Biochemist: Which surface does this nanobody cover? Its target is 1-(5-phosphoribosyl)-5-[(5-phosphoribosylamino)methylideneamino] imidazole-4-carboxamide isomerase.

Target: MYILPAIDLRGGKCVNLVQGIASQETIFSDAPIEMALRWQTEGAEYLHLVDLDGAFQGESANLHIVSEIVSALDIPVQLGGGIRSMAQLEAVLTLGVDRAILGTVALKQPSLVKQACAEYGARVAVGIDARDGKVATDGWLEVSQKSAVEFAVEMPEVQTLIYTDIKSDGMLKGPNVDATADIIDAIPADVIGSGGVTSLADVEALKQIGASGAIIGRALYTGDLALSDAIAAAR

Starting binder: QVQLVETGGGLVQPGGSLRLSCTASGFIFSRFAMTWYRQAPGKQRELVAVISKGGSKTNYTDSVRGRFTISRDNTKNMVYLQMNSLKPEDTAVYYCNVGIFSSWGQGTQVTVSS

Backbone model:
């Protein structure tokens, strides 16, 4: 299992949102390129970026910072937030981002997912954000009646799926292991677990259910978990 | 550097069989799902089959379901595609892929013609 340290970008800064709530922001750094280089130096094999301005406003606002991060790093980078069209997807991939993540748009425009995968293959991933096993939309303001498992099964073209439990995200209380296991068991694709990973026990739990990756955010910034220890436990 | 090498393509008659192989290197093969794609002339690359990292779960595009079988050998870093009951519409270049690195090989040509 590989570890992806997360950088959530808002206003050009590294932040954390409590359960994705924009008014509950914690600022961790005003130097996102230095943070990215630090994670690479600590042994990260992949970097997870989120453009929160793009996610909330529907437009990608941090592309210049993303471009600088991609240029500075030797490891692959994935980016989510604000990607809602083929043109926006192409713009992100042209920056040298290795994998672009489609979020809410995948539920609203299933044909976009099919087209993106047909053209860009494995450089396209889908993020499923869920509350109580139901897919969340519109910046997590709405919860649909669609189960996350049902939605995952409907996208056989997707080679990498990122599962985020909303209740766990930005919290230091552990991931939703059972909900992540349900996704892993339903599809042959690689599943990356996200939200609430805090301890080596959490890393081991995700590894044991067969997650291909784990995204770690807040716990790395607070020091509750050292990145090198998480990578070693994921081996 | 991630490398994928496809072999086993060729010319076959309709109803014939082929077995494609893909050799993978430059990453820990057993940790990732593997995928077969194909591209017919003038068409976009399309998913054919996917196999989970442990080999226990598979999926197929509807046009090949029941005719093609994806398998893997994690001790040899190989993924296979057994292609039975081949049809002219299966004519394409076939590619293996590992999604985590978005890596493609050169592919192997399959031609189904009488």
């Amino acid at each position: 299992m590989y570890i992806l340290p997360a950088i959530d970008l808002r206003g050009g800064k590294c932040v954390n949102l409590v359960q994705g709530i924009a008014s509950q922001e914690t600022i961790f750094s005003d130097a996102p390129i230095e943070m990215a280089l630090r994670w690479q130096t600590e042994g990260a094999e992949y970097l997870h970026l989120v453009d929160l301005d793009g996610a909330f406003q529907g437009e990608s606002a941090n592309l210049h910072i993303v471009s600088e991060i991609v240029s500075a790093l030797d490891i692959p980078v994935q980016l989510g937030g604000g990607i809602r069209s083929m043109a926006q997807l192409e713009a992100v991939l042209t920056l040298g981002v290795d994998r672009a993540i489609l979020g809410t748009v995948a539920l609203k425009q299933p044909s976009l997912v099919k087209q993106a995968c047909a053209e860009y293959g494995a450089r396209v991933a889908v993020g499923i954000d869920a509350r109580d096993g139901k897919v969340a939309t519109d910046g997590w303001l709405e919860v649909s009646q669609k189960s996350a498992v049902e939605f995952a099964v409907e996208m056989p073209e997707v080679q990498t799926l990122i599962y985020t439990d909303i209740k766990s995200d930005g919290m230091l209380k552990g991931p939703n292991v059972d909900a992540t296991a349900d996704i892993i068991d339903a599809i042959p694709a690689d599943v990356i677990g996200s939200g609430g990973v805090t301890s080596l026990a959490d890393v081991e739990a995700l590894k044991q259910i067969g997650a291909s990756g784990a995204i770690i955010g807040r716990a790395l910034y607070t020091g509750d978990l050292a990145l090198s220890d998480a990578i070693a436990a994921a081996r | 550097q991630v490398q994928l090498v496809e072999t086993g393509g060729g010319l076959v008659q309709p109803g014939g069989s082929l077995r494609l192989s893909c050799t993978a290197s430059g990453f820990i093969f057993s940790r990732f799902a593997m995928t077969w794609y194909r591209q017919a002339p003038g068409k976009q690359r399309e998913l054919v089959a996917v196999i989970s990292k442990g080999g226990s779960k598979t999926n197929y595009t509807d046009s090949v379901r029941g005719r093609f079988t994806i398998s893997r050998d994690n001790t040899k870093n190989m993924v296979y595609l057994q292609m039975n009951s081949l049809k002219p519409e299966d004519t394409a270049v076939y590619y293996c892929n590992v999604g985590i690195f978005s890596s493609w090989g050169q592919g192997t040509q399959v031609t189904v013609s009488s």

Structural biologist: Mostly loops, with neighboring strands and helices. All the structures and outcomes here are computed predictions, untested by experiment. Numbering is sequential along each chain, without an antibody scheme.

Biochemist: Binder Ala33 in CDR1 rests against target Ala189 and hydrogen-bonds through its backbone to Asp190, while binder Ser52 in CDR2 meets target Pro188. Would A33V+S52R be a stronger or weaker candidate?

Structural biologist: Far weaker, the prediction suggests, with no reliable docked position. Both swaps add bulk and may crowd the interface, but this mutant cannot separate their effects.

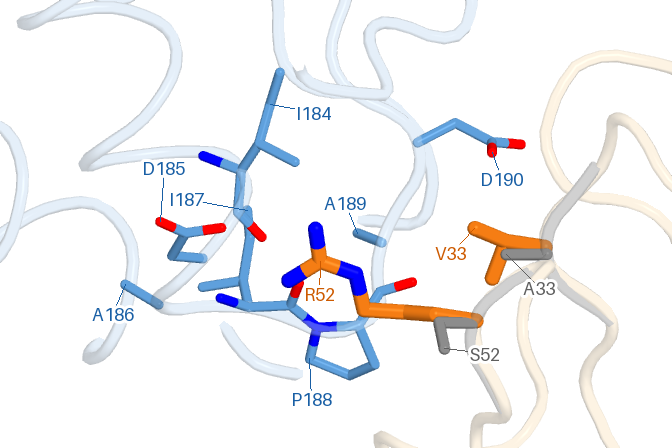
A33V+S52R is overlaid on the earlier pose near target Pro188, Ala189 and Asp190, with old side chains gray, new ones orange and target residues blue. Dashes in these pictures mark polar contacts in a single prediction; the text counts only contacts that most of the models share.

Biochemist: Binder Ile100 in CDR3 touches target Tyr2 and Tyr46. Is binding increased, decreased or unchanged with I100L?

Structural biologist: Decreased, as modelled, and the placement is uncertain. Leucine is similarly hydrophobic, so isoleucine's branching may fit these rings better.

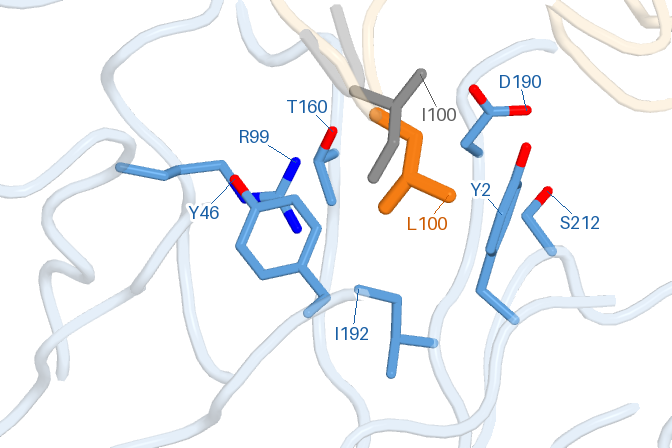
I100L is shown with target Tyr2 and Tyr46.

Biochemist: Binder Phe32 lies against target Tyr2, while binder Phe101 has no steady partner. How does F32H+F101A change affinity?

Structural biologist: It is predicted to rise greatly, making this the working design. His32 keeps a ring against target Tyr2 and adds a hydrogen bond to Asp190, while Ala101 grazes target Ala122 and Arg123. Binder Asn97 and Val98 gain contacts with target Gln159, though Ile100 loses target Tyr2 and Ser102 loses target Arg123. A polar ring may help, as may shedding an idle hydrophobic group, but neither swap is isolated.

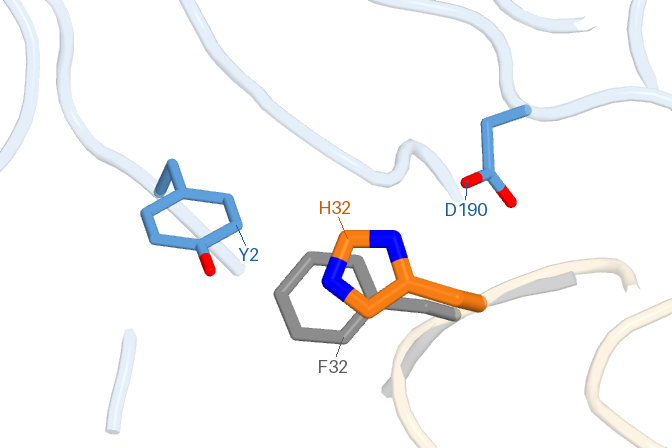
F32H is shown with target Tyr2 and Asp190.

Biochemist: Binder Asn59 in CDR2 brushes target Pro156 and Pro188. Does N59D bind more tightly than the working design?

Structural biologist: No, predicted binding is much weaker, without a dependable pose. Such light contacts don't explain that, though a negative charge may be unwelcome on a surface with several acidic residues.

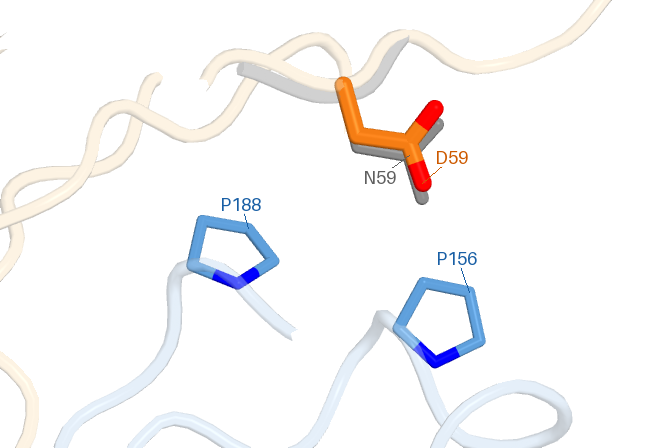
N59D is overlaid on the earlier pose beside target Pro156 and Pro188.

Biochemist: Binder Asn97 in CDR3 sits against target Gln159. Would N97L be stronger or weaker?

Structural biologist: Much weaker, by prediction, and no clear complex emerges. Leucine presumably suits the polar glutamine less well than an amide does.

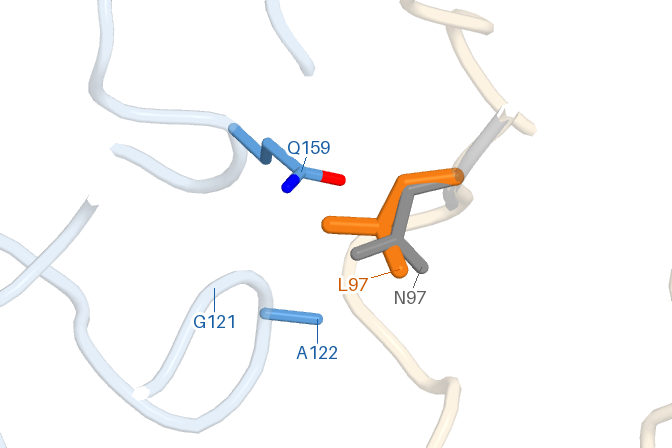
N97L is overlaid on the earlier pose near target Ala122 and Gln159.

Biochemist: How would you classify A33N+N97L, which alters the binder where it meets target Ala189, Asp190 and Gln159?

Structural biologist: Computed binding is sharply decreased, and the docking is unresolved. N97L already does that alone, so we learn little about Asn33.

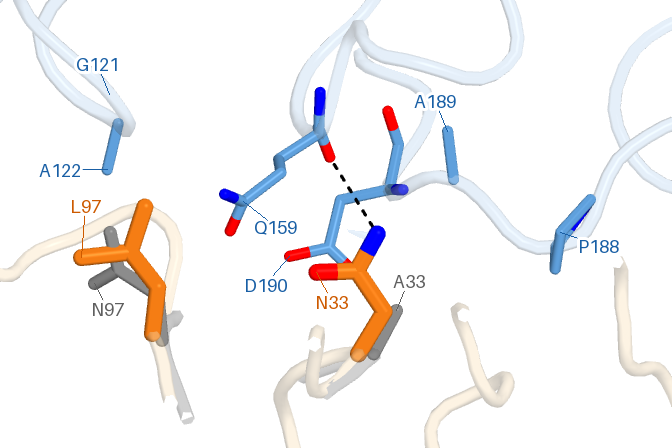
A33N+N97L is shown with target Gln159, Ala189 and Asp190.

Biochemist: Binder Arg31 in CDR1 skims target Met1, Tyr2, Glu45, Asp190 and Ser212. What does R31Y do to affinity?

Structural biologist: It probably leaves predicted affinity about the same, so Arg31 stays. Tyrosine lightly touches target Met1, Asp190 and Ser212, suggesting that neither side chain contributes much at this stage.

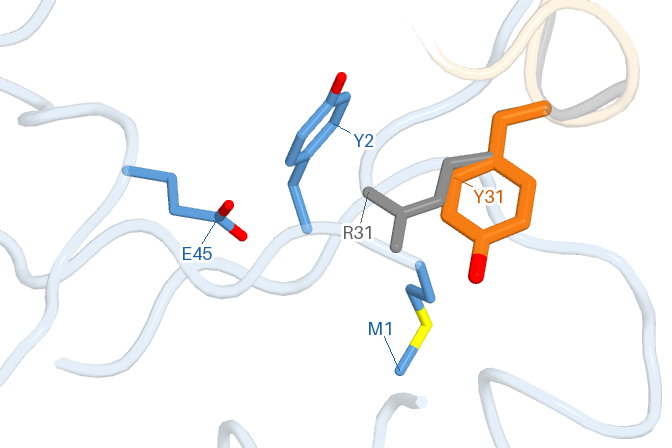
R31Y is shown with target Met1, Tyr2 and Glu45.

Biochemist: Back at binder Asn97, against target Gln159, does N97I tighten binding?

Structural biologist: No, it is expected to be far weaker, with no trustworthy placement. Two differently shaped hydrophobic residues fare alike, which points to a need for polarity.

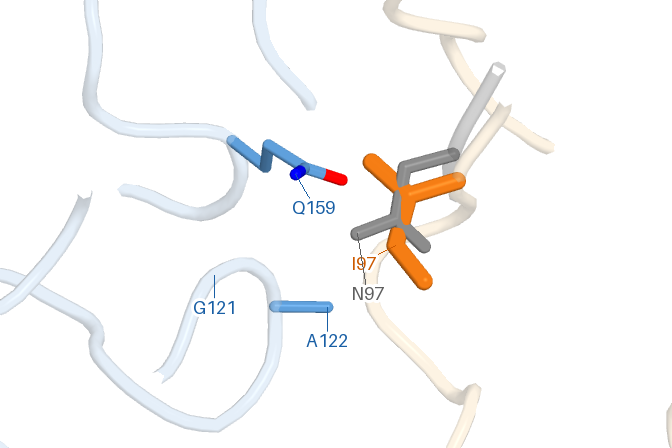
N97I is shown with target Gly121, Ala122 and Gln159.

Biochemist: Binder Ser52 contacts target Pro188. Is S52I a stronger or weaker candidate?

Structural biologist: Far weaker, it seems from the prediction, and its contacts can't be assigned. Isoleucine could suit a proline ring chemically, but there is probably too little room.

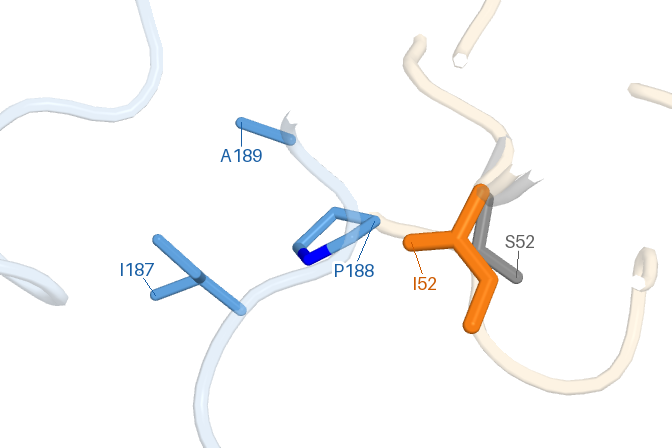
S52I is overlaid on the earlier pose near target Ile187, Pro188 and Ala189.

Biochemist: And S52Y, replacing that same serine beside target Pro188: increased, decreased or unchanged?

Structural biologist: Modelled binding is greatly decreased, again without a settled pose. Together with the isoleucine and arginine mutants, that suggests a size limit.

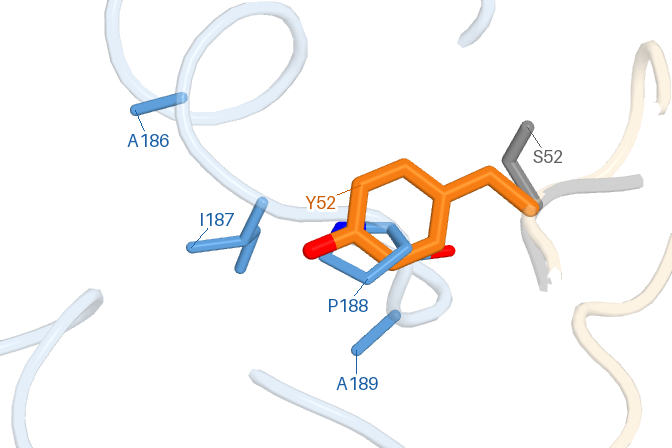
S52Y is overlaid on the earlier pose near target Ala186 through Ala189.

Biochemist: How does A33V alone change affinity, where the binder's alanine meets target Ala189 and Asp190?

Structural biologist: It is predicted to lower it steeply, leaving no convincing complex. The backbone hydrogen bond probably holds this position too close to the target for valine's extra methyl groups.

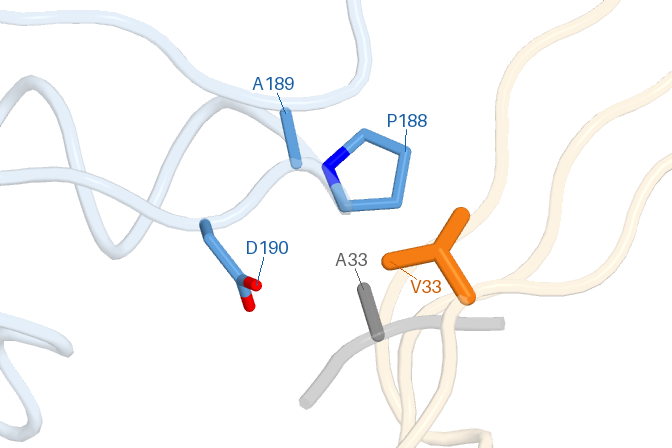
A33V is shown with target Pro188, Ala189 and Asp190.

Biochemist: Binder Ala101 in CDR3 only grazes target Ala122 and Arg123. Does A101K bind more tightly?

Structural biologist: Yes, it is predicted to, and it joins the working design. Lys101 reaches target Asp98, where opposite charges may help, although no salt bridge appears. Binder Thr35 gains a hydrogen bond to target Gln159, and Asn97 trades its packing there for a bond to target Ala122's backbone. The bonds from binder His32 to target Asp190 and binder Val98 to target Gln159 disappear.

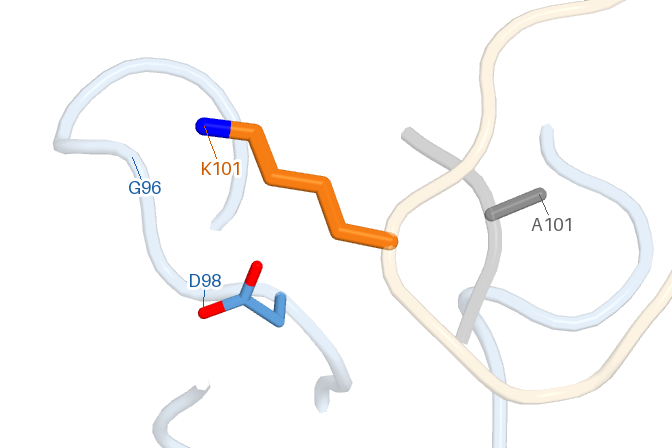
A101K is shown near target Gly96 and Asp98, with the old binder overlaid on the new pose.

Biochemist: Binder Ala33 still meets target Ala189 and Asp190. Would A33H be stronger or weaker?

Structural biologist: Much weaker, as computed, with no reliable docking. Every larger residue tried here fares badly, consistent with a cramped site.

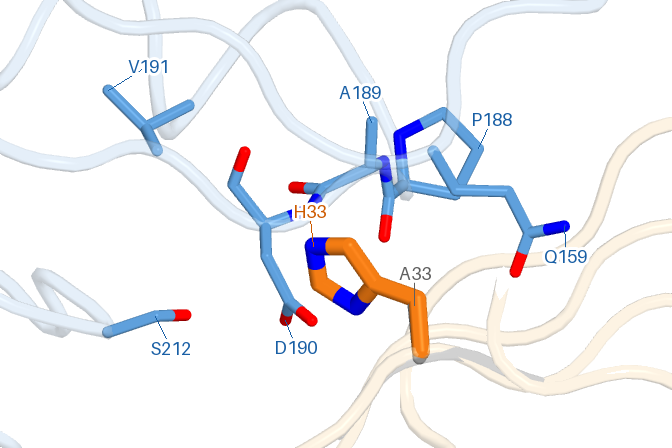
A33H is overlaid on the earlier pose near target Gln159, Ala189 and Asp190.

Biochemist: Binder His32 now both leans on target Tyr2 and hydrogen-bonds to it. How do you classify H32M?

Structural biologist: Predicted binding is strongly decreased, and the pose is uncertain. Phenylalanine and histidine both sit against that tyrosine, so flexible methionine may lack the ring shape needed, besides giving up histidine's hydrogen bond.

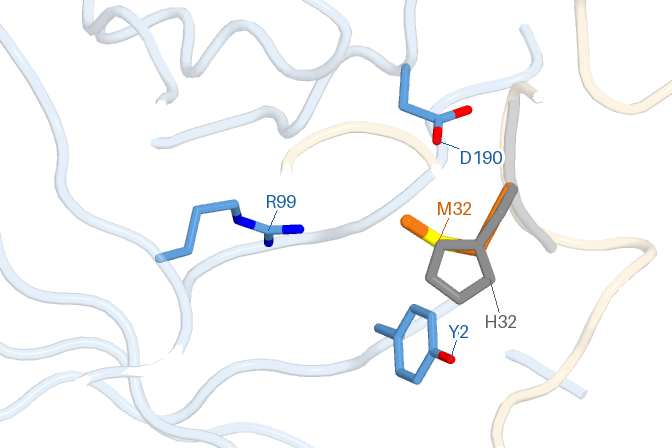
H32M is overlaid on the earlier pose near target Tyr2, Arg99 and Asp190.

Biochemist: Binder Gly99 in CDR3 makes a backbone hydrogen bond to the target's Arg99. How does G99N change affinity?

Structural biologist: It probably raises it, by prediction, and the swap is carried forward. Asn99 keeps that bond and adds others to target Thr160, Asp190 and the backbone of Gln159. Its amide seems to satisfy polar groups that glycine cannot reach. Binder Lys101 also gains contact with target Pro76 and a hydrogen bond to target Asp74's backbone.

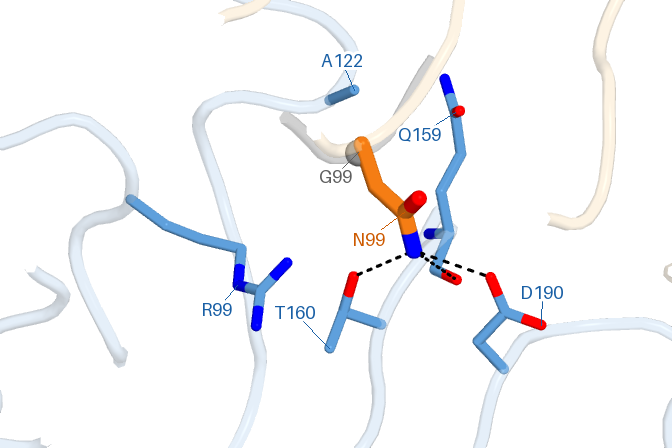
G99N is shown with target Arg99, Gln159, Thr160 and Asp190.

Biochemist: In CDR2, binder Lys57 lies along target Asp185, Ile187 and Pro188, and binder Asn59 brushes target Pro156 and Pro188. Does K57W+N59F bind more tightly?

Structural biologist: No, expected binding is far weaker, with no credible placement. Aromatic bulk or the loss of charge near target Asp185 could be responsible, but neither swap can be singled out.

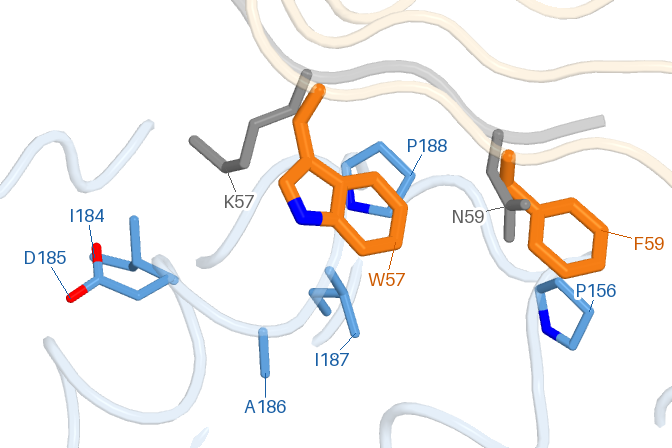
K57W+N59F is shown with target Pro156, Asp185, Ile187 and Pro188.

Biochemist: Which design is best overall?

Structural biologist: The one carrying F32H+G99N+F101K relative to the start. It is predicted to bind far better, with a confidently modelled interface.

Final binder: QVQLVETGGGLVQPGGSLRLSCTASGFIFSRHAMTWYRQAPGKQRELVAVISKGGSKTNYTDSVRGRFTISRDNTKNMVYLQMNSLKPEDTAVYYCNVNIKSSWGQGTQVTVSS

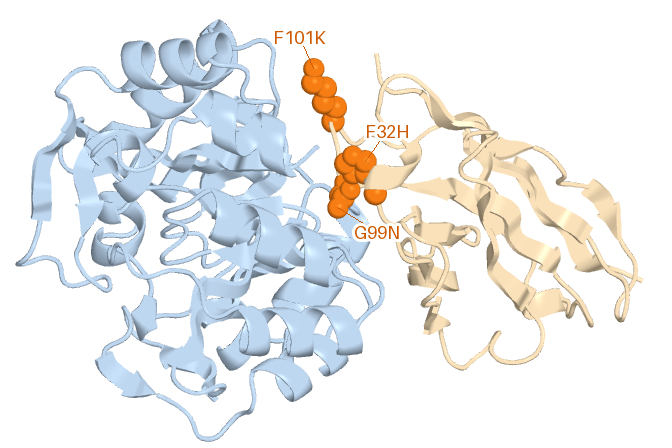
The final complex shows the target in pale blue, the binder in pale orange and the side chains changed by F32H+G99N+F101K as orange spheres.

Biochemist: So what does this target want from a binder?

Structural biologist: The predictions favor a polar network around target Gln159, Thr160 and Asp190, supplied by binder Thr35, Asn97 and Asn99. Against target Tyr2, they favor a ring at binder position 32 and isoleucine at 100, and lysine at 101 suits the area by target Asp74 and Pro76. Binder Ala33 and Ser52 are best kept small against target Pro188 through Asp190. Binder position 31 appears more tolerant, although its arginine ends up in a salt bridge with target Glu45.

The predictions disfavor added bulk at binder positions 33 and 52, hydrophobic residues at 97, methionine at 32, leucine at 100, aspartate at 59, and paired aromatics at 57 and 59.